Engineer: This site on a flavodoxin-like domain-containing protein from Lactobacillaceae mixes aromatic side chains with arginines, histidines and exposed loop backbone. A binder has to cover the greasy parts without stranding the polar ones. We start from a 69-residue minibinder.

The target sequence: MNKQVVYFSNSGNNKRLAQRIADYNGLSAIPIIPTNTYPSNYHELTSRARQERFHHIDVQIHPVKLAKNTDTLILVSPIWYADLPRPVITFLKQLQRPYQRIIFVSDKFMLGFGFCRRTLRKYVPSSTNIEMIAATSNDFSTIISILKNS

The starting binder: NEFKRELKELEKRFKYYRDIYAEYESLLEKGGDASVTPEEIIEDLKEVKKFLKNVEKEIKKLIKEELNK

A model of the two together, with the target as the first chain:
Amino acid sequence: MNKQVVYFSNSGNNKRLAQRIADYNGLSAIPIIPTNTYPSNYHELTSRARQERFHHIDVQIHPVKLAKNTDTLILVSPIWYADLPRPVITFLKQLQRPYQRIIFVSDKFMLGFGFCRRTLRKYVPSSTNIEMIAATSNDFSTIISILKNS
Amino acid sequence: NEFKRELKELEKRFKYYRDIYAEYESLLEKGGDASVTPEEIIEDLKEVKKFLKNVEKEIKKLIKEELNK
């Protein structure tokens, strides 16, 4: 019944997707914000993302304030080097309570979800149902259908 | 045509995971680092190998379906 939309985005595509999902549900999209801002230069960004990913570098984030009475977390994020970006992992580690359901949504489905399901499972209780949705600008109807049936 | 488009996307996915595999191989040759043990790298390599095998299966399925038209 109650849902929250949380997102991480550097290039804006997943921010726009998160905003569309939140608007459809009458919600706000809550950002995950790293304390050390990622560079805008593509090569610097990808080099940092690569190092963080393969060396399991911990990334600090600003506090994320979540409503207490939600049962579904809609998590919107890019997939970096076949896994969740490290800021998203930090967010998952900081969750104070279990959710009944996490719906992971990404605007990068062409390459598959890689390690993302395994990583989500590591940081959330076994009781949490994990759903994975790939989206593009033209596949929003699939997201709507899943959300309506929840 | 749709066959060529789908095959191109699967080939992109294969190359992507192959590059991930190469990163892990390089890290394993160095013996990992302070944050990543050789055992963890070996487990991740096994998983990437599964991803690569699954993409190969999808490519073979796509080709077989096209040949049966």

Analyst: Every structure and effect we discuss comes from prediction, with no binding measured. Each round compares one mutation with the reference, the best design so far.

Engineer: How would I20K, in the binder's first helix, change engagement with the target?

Analyst: It is predicted to weaken engagement sharply. I20 rests against the target's F54, Y81 and A82, and with lysine no reliable bound arrangement emerges. Burying a charge in that hydrophobic patch is probably costly.

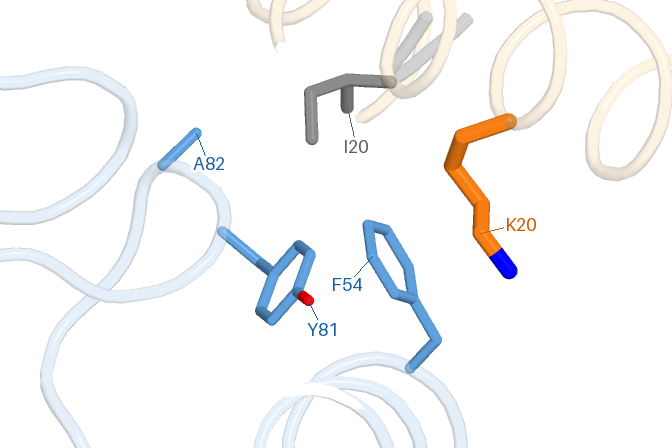
I20K beside target F54, Y81 and A82, with the old side chain gray, the new one orange and target residues blue. Dashes in these pictures mark polar contacts in a single prediction; the discussion ignores those that don't recur across predictions.

Engineer: True or false: F51Y, in the second helix, would cost the binder some binding.

Analyst: True, and the predicted loss is large. F51 lies against the target's G114 and F115, whereas the tyrosine variant cannot be placed with confidence. The added hydroxyl may lack room or a hydrogen-bond partner.

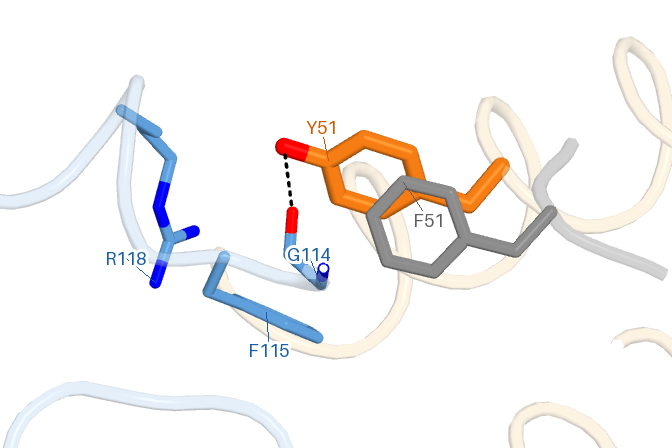
F51Y with target G114, F115 and R118.

Engineer: Is Y16L, in the first helix, a stronger binder than the reference or a weaker one?

Analyst: A much weaker one, by prediction. Y16 touches the target's Y81, A82 and L111 and hydrogen-bonds to the backbone of Y81 and A82. Leucine cannot make those bonds, which may contribute to its uncertain placement.

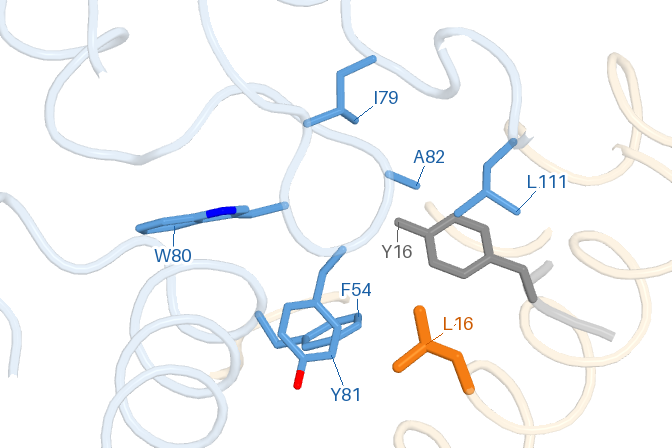
Y16L laid onto the earlier design's pose, with target Y81, A82 and L111.

Engineer: What would E23K, further along that helix, do to engagement?

Analyst: It is expected to weaken it greatly. E23 forms a salt bridge with the target's R50 and leans on R50 and F54. Lysine yields no dependable complex, plausibly because attraction to the arginine becomes repulsion.

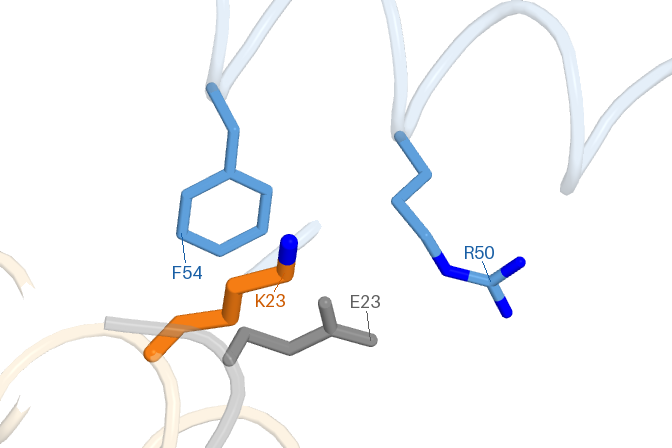
E23K with target R50 and F54.

Engineer: True or false: L27M, also in the first helix, would cost binding.

Analyst: False; predicted binding is retained. L27 only grazes the target's F54 and H55. The flexible methionine settles against F54, while binder E23 loses its packing with R50. These changes may offset each other, and the reference keeps leucine.

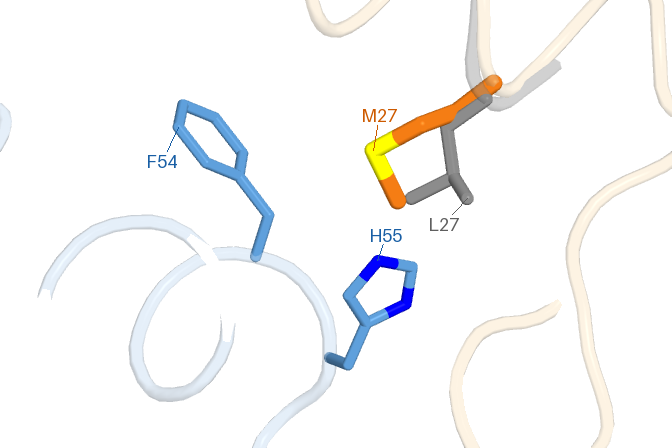
L27M with target F54 and H55.

Engineer: Stronger or weaker with E11L, early in the first helix?

Analyst: Neither; it is modelled to bind about equivalently. Neither side chain has a lasting target contact, so the added hydrophobic surface has nothing to cover. Binder Y16 loses its hydrogen bond and packing with target Y81 at no evident cost. E11 stays.

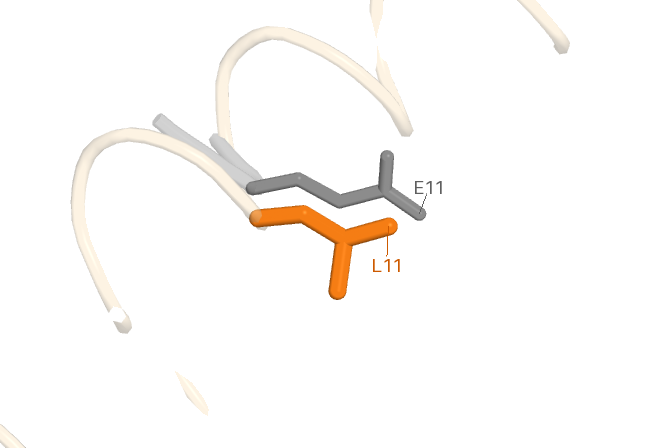
E11L, with no target residue close enough to be drawn.

Engineer: How would Y16D change engagement?

Analyst: The prediction is a steep drop. The tyrosine's contacts with target Y81, A82 and L111 give way to an unresolved binding mode. Aspartate may put a poorly solvated charge near hydrophobic groups and backbone carbonyls.

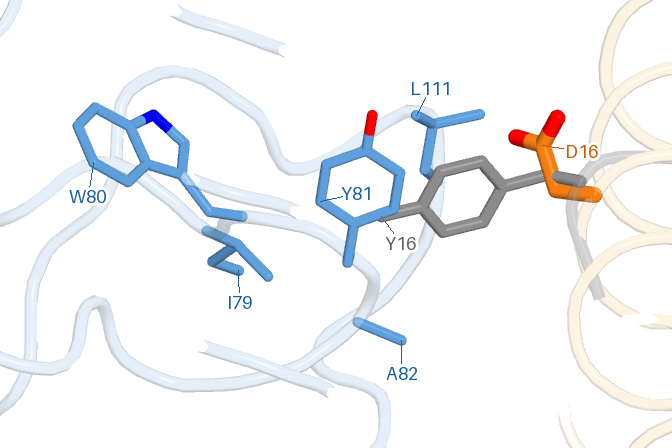
Y16D laid onto the earlier design's pose, with target Y81, A82 and L111.

Engineer: True or false: I20F would cost binding.

Analyst: True, a great deal of predicted binding is lost. Isoleucine's fit against target F54, Y81 and A82 is replaced by no trustworthy arrangement. Phenylalanine is hydrophobic too, so I infer that size and shape matter here as well as polarity.

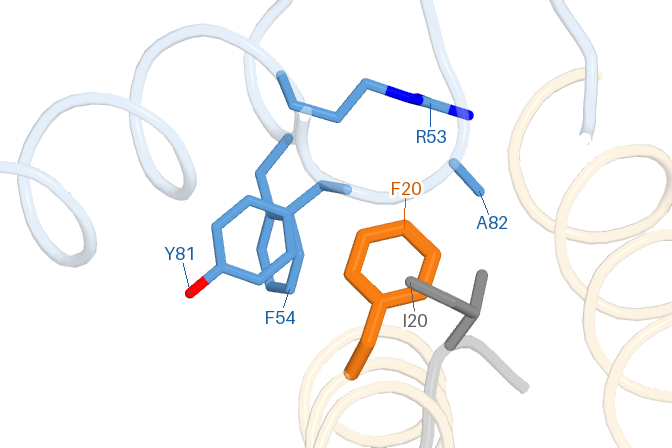
I20F with target F54, Y81 and A82.

Engineer: Does K12W, in the first helix, make a stronger binder or a weaker one?

Analyst: A weaker one in the prediction. K12 just brushes the target's L111, while tryptophan lies against M110. That looks like a reasonable hydrophobic pairing, so the contacts don't explain the decline.

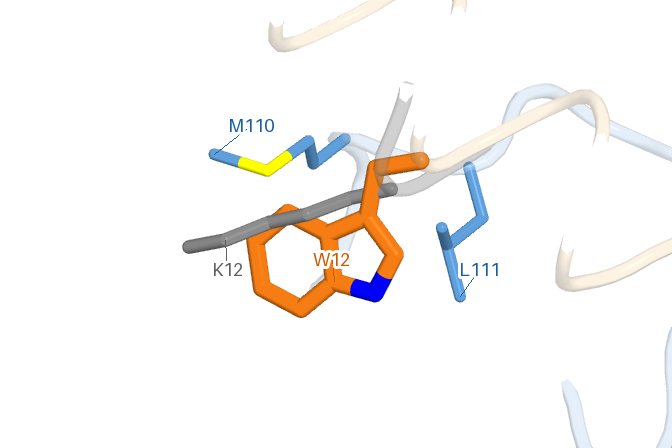
K12W with target M110 and L111.

Engineer: How would Y17N, on the same helix, affect engagement?

Analyst: It is computed to weaken it severely. Y17 hydrogen-bonds to the backbone of target L111 and G114 and sits against G114. With asparagine the placement becomes uncertain; though polar, it is probably too short to reach the same partners.

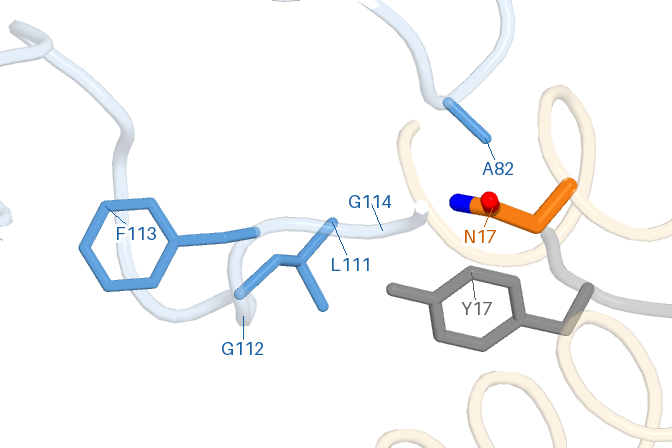
Y17N with target L111, G112, F113 and G114.

Engineer: True or false: S35N, in the loop between the binder's helices, would cost binding.

Analyst: False; it gains predicted binding and becomes the reference. Both serine and asparagine only skim the target's H55 and H56, and binder Y16 loses its bond to the Y81 backbone. The contacts offer no clear reason for the gain.

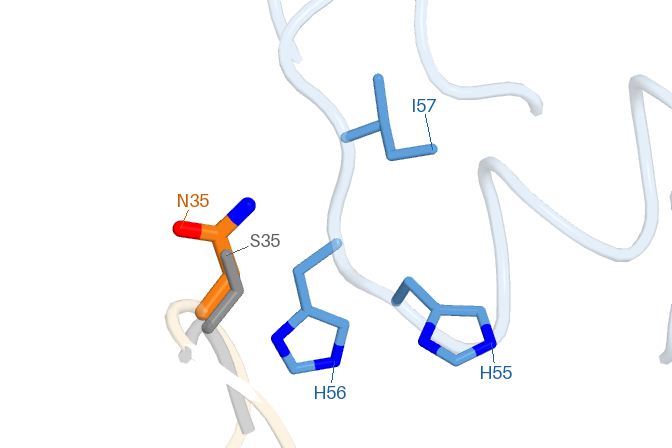
S35N with target H55, H56 and I57.

Engineer: With N35 in place, is Y24F in the first helix stronger or weaker?

Analyst: Stronger, by prediction, and it is carried forward. Phenylalanine keeps the ring against target F54 and F115 but gives up the hydrogen bond to R53, and binder D33 loses its packing with H55. Perhaps the hydroxyl costs more to strip of water than its bond repays.

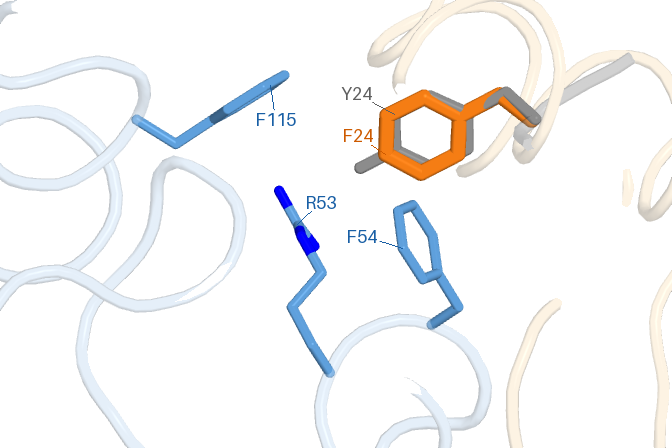
Y24F with target R53, F54 and F115.

Engineer: How would Y17L change engagement?

Analyst: It weakens modelled engagement greatly. Leucine touches target L111 but cannot keep tyrosine's bond to its backbone. Binder Y16 gains contact with M110, L27 with H55, and D44 bonds to H56. However, Y16 leaves A82, and I20 leaves both Y81 and A82. Taken with Y17N, this suggests that tyrosine's reach and hydroxyl together help seat the helix.

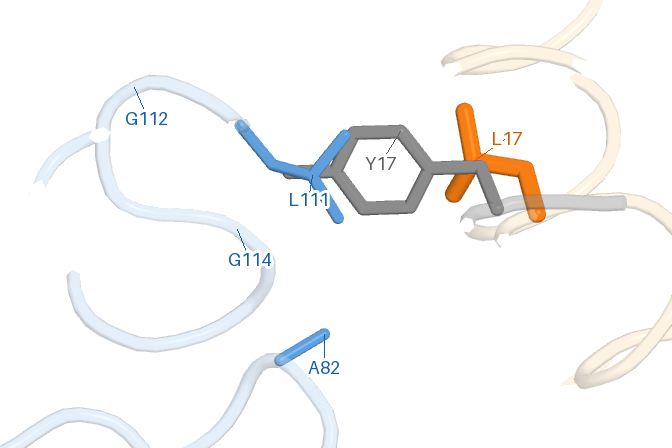
Y17L with target A82, L111, G112 and G114.

Engineer: True or false: Y16I would cost binding.

Analyst: True, predicted binding is lost. Isoleucine keeps the contact with target L111 but drops Y81 and A82, including the A82 backbone bond. Binder D33 and N35 gain contact with H55 and H56 respectively, apparently without compensating. As with leucine, a branched aliphatic side chain seems a poor match here.

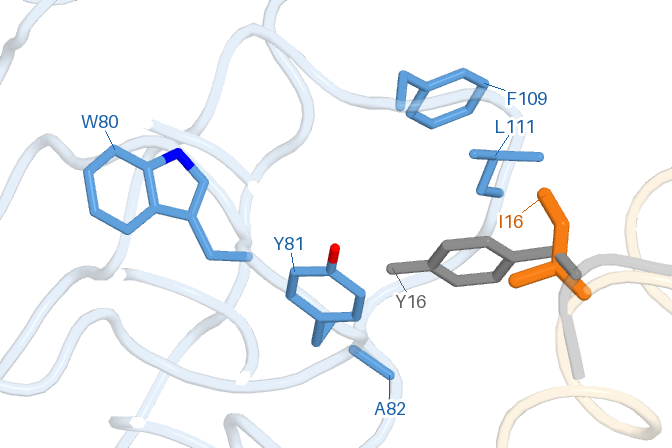
Y16I with target Y81, A82 and L111.

Engineer: Stronger or weaker with N35F, in the loop?

Analyst: Much weaker, as computed. Asparagine hardly meets the target's H55 and H56, while phenylalanine presses on H55 and I57. Binder L27 and D33 also gain contact with H55, and D44 bonds to H56. Those gains don't explain the loss, though a bulky ring might distort the loop.

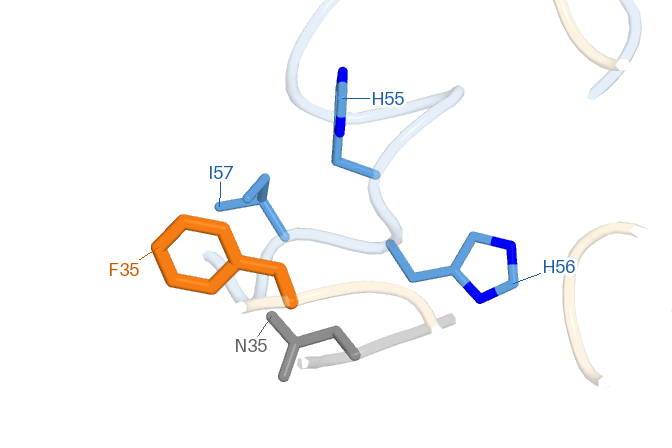
N35F with target H55, H56 and I57.

Engineer: What would E40R, in the second helix, do to engagement?

Analyst: Predicted engagement is about unchanged. E40 scarcely reaches the target's H56. Arginine rests on it, while binder D33 gains contact with H55 and N35 bonds to the H55 backbone. But the new positive charge sits near target R118 and K122, which may cancel the benefit. E40 stays.

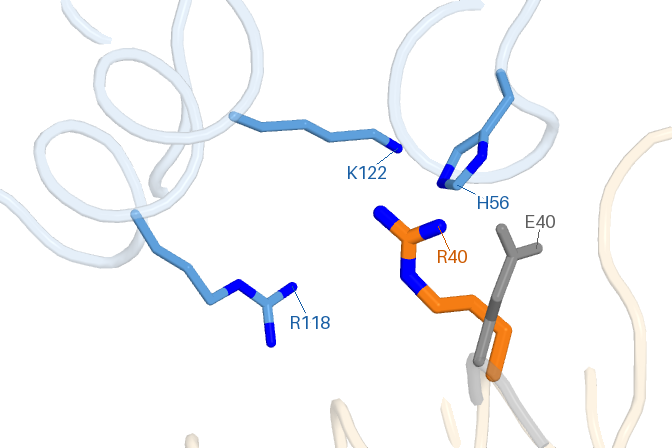
E40R with target H56, R118 and K122.

Engineer: True or false: D33S, in the loop, would cost binding.

Analyst: False; predicted binding improves, and S33 joins the reference. Serine keeps aspartate's hydrogen bond to target H55 and also nestles against that residue, while binder N35 gains a bond to the H56 backbone. A small, neutral side chain may let the loop sit more snugly.

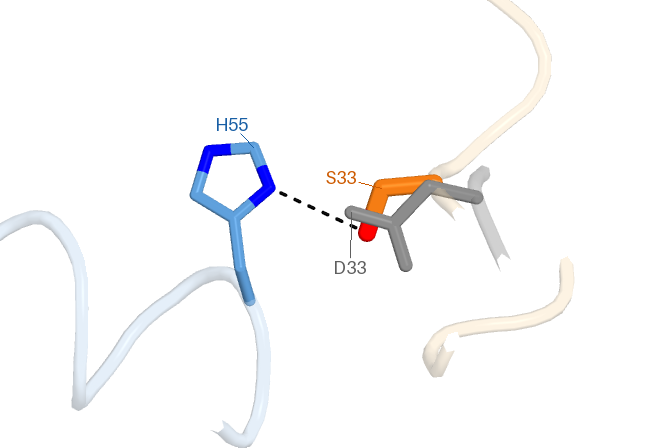
D33S with target H55.

Engineer: Is R13K, in the first helix, stronger or weaker?

Analyst: Neither; it is expected to bind about equally. Lysine keeps the positive charge and the contact with target L111, but loses arginine's bond to the M110 backbone. That bond appears dispensable, though the reference keeps R13.

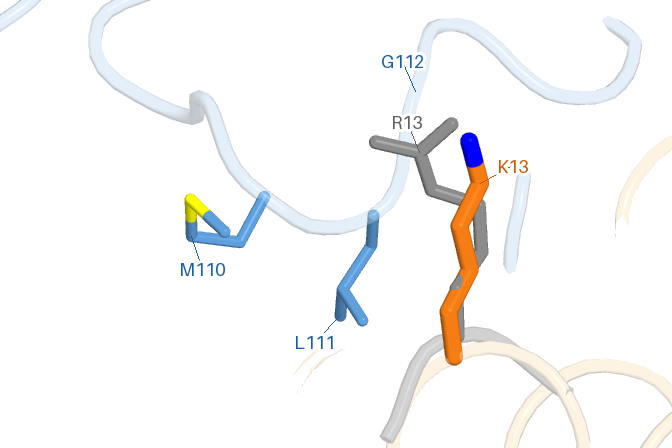
R13K with target M110, L111 and G112.

Engineer: How would Y16N change engagement?

Analyst: It leaves predicted engagement about the same, so Y16 stays. Asparagine touches target L111 but loses tyrosine's contacts with Y81 and A82, while binder R13 gains contact with G112. Isoleucine loses the same partners and fares worse, so those contacts alone cannot explain this position. It may prefer a neutral side chain with a polar group, although the substitutions come in different reference designs.

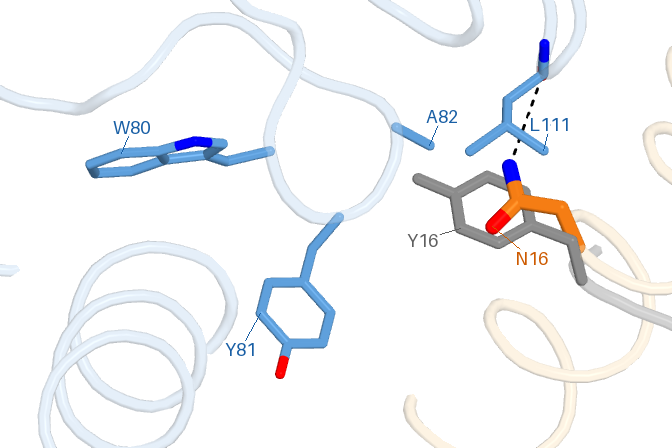
Y16N with target Y81, A82 and L111.

Engineer: Which design comes out best overall?

Analyst: The one carrying Y24F, D33S and S35N. It is predicted to bind far better than the start, with a confidently modelled interface.

Its sequence: NEFKRELKELEKRFKYYRDIYAEFESLLEKGGSANVTPEEIIEDLKEVKKFLKNVEKEIKKLIKEELNK

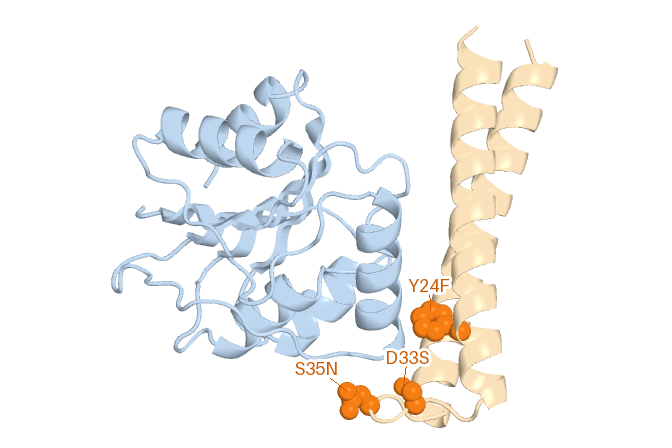
The final complex, with the target pale blue, the binder pale orange and the side chains changed by Y24F, D33S and S35N as orange spheres.

Engineer: So what does this target want from a binder?

Analyst: The predictions favor a closely fitted hydrophobic center: binder I20 against target F54, Y81 and A82, F24 against F54 and F115, and F51 against G114 and F115. Around it, they favor Y17 reaching the backbone of L111 and G114, and an acidic E23 facing R50. Position 16 accepts tyrosine or asparagine, and position 13 arginine or lysine. Beside the target's H55 and H56, the binder's loop does best with the neutral, polar S33 and N35. Binder V36 also meets those histidines, while D44, E47 and V48 meet F115 and D44 pairs with R118, though none of these is tested by mutation.

The predictions argue against charge or an aromatic ring at binder position 20, a hydroxyl on the ring at 24 or 51, a positive charge at 23, shorter replacements at 17, and leucine, isoleucine or aspartate at 16. They also disfavor bulky aromatics at 12 and 35, even where these add contacts.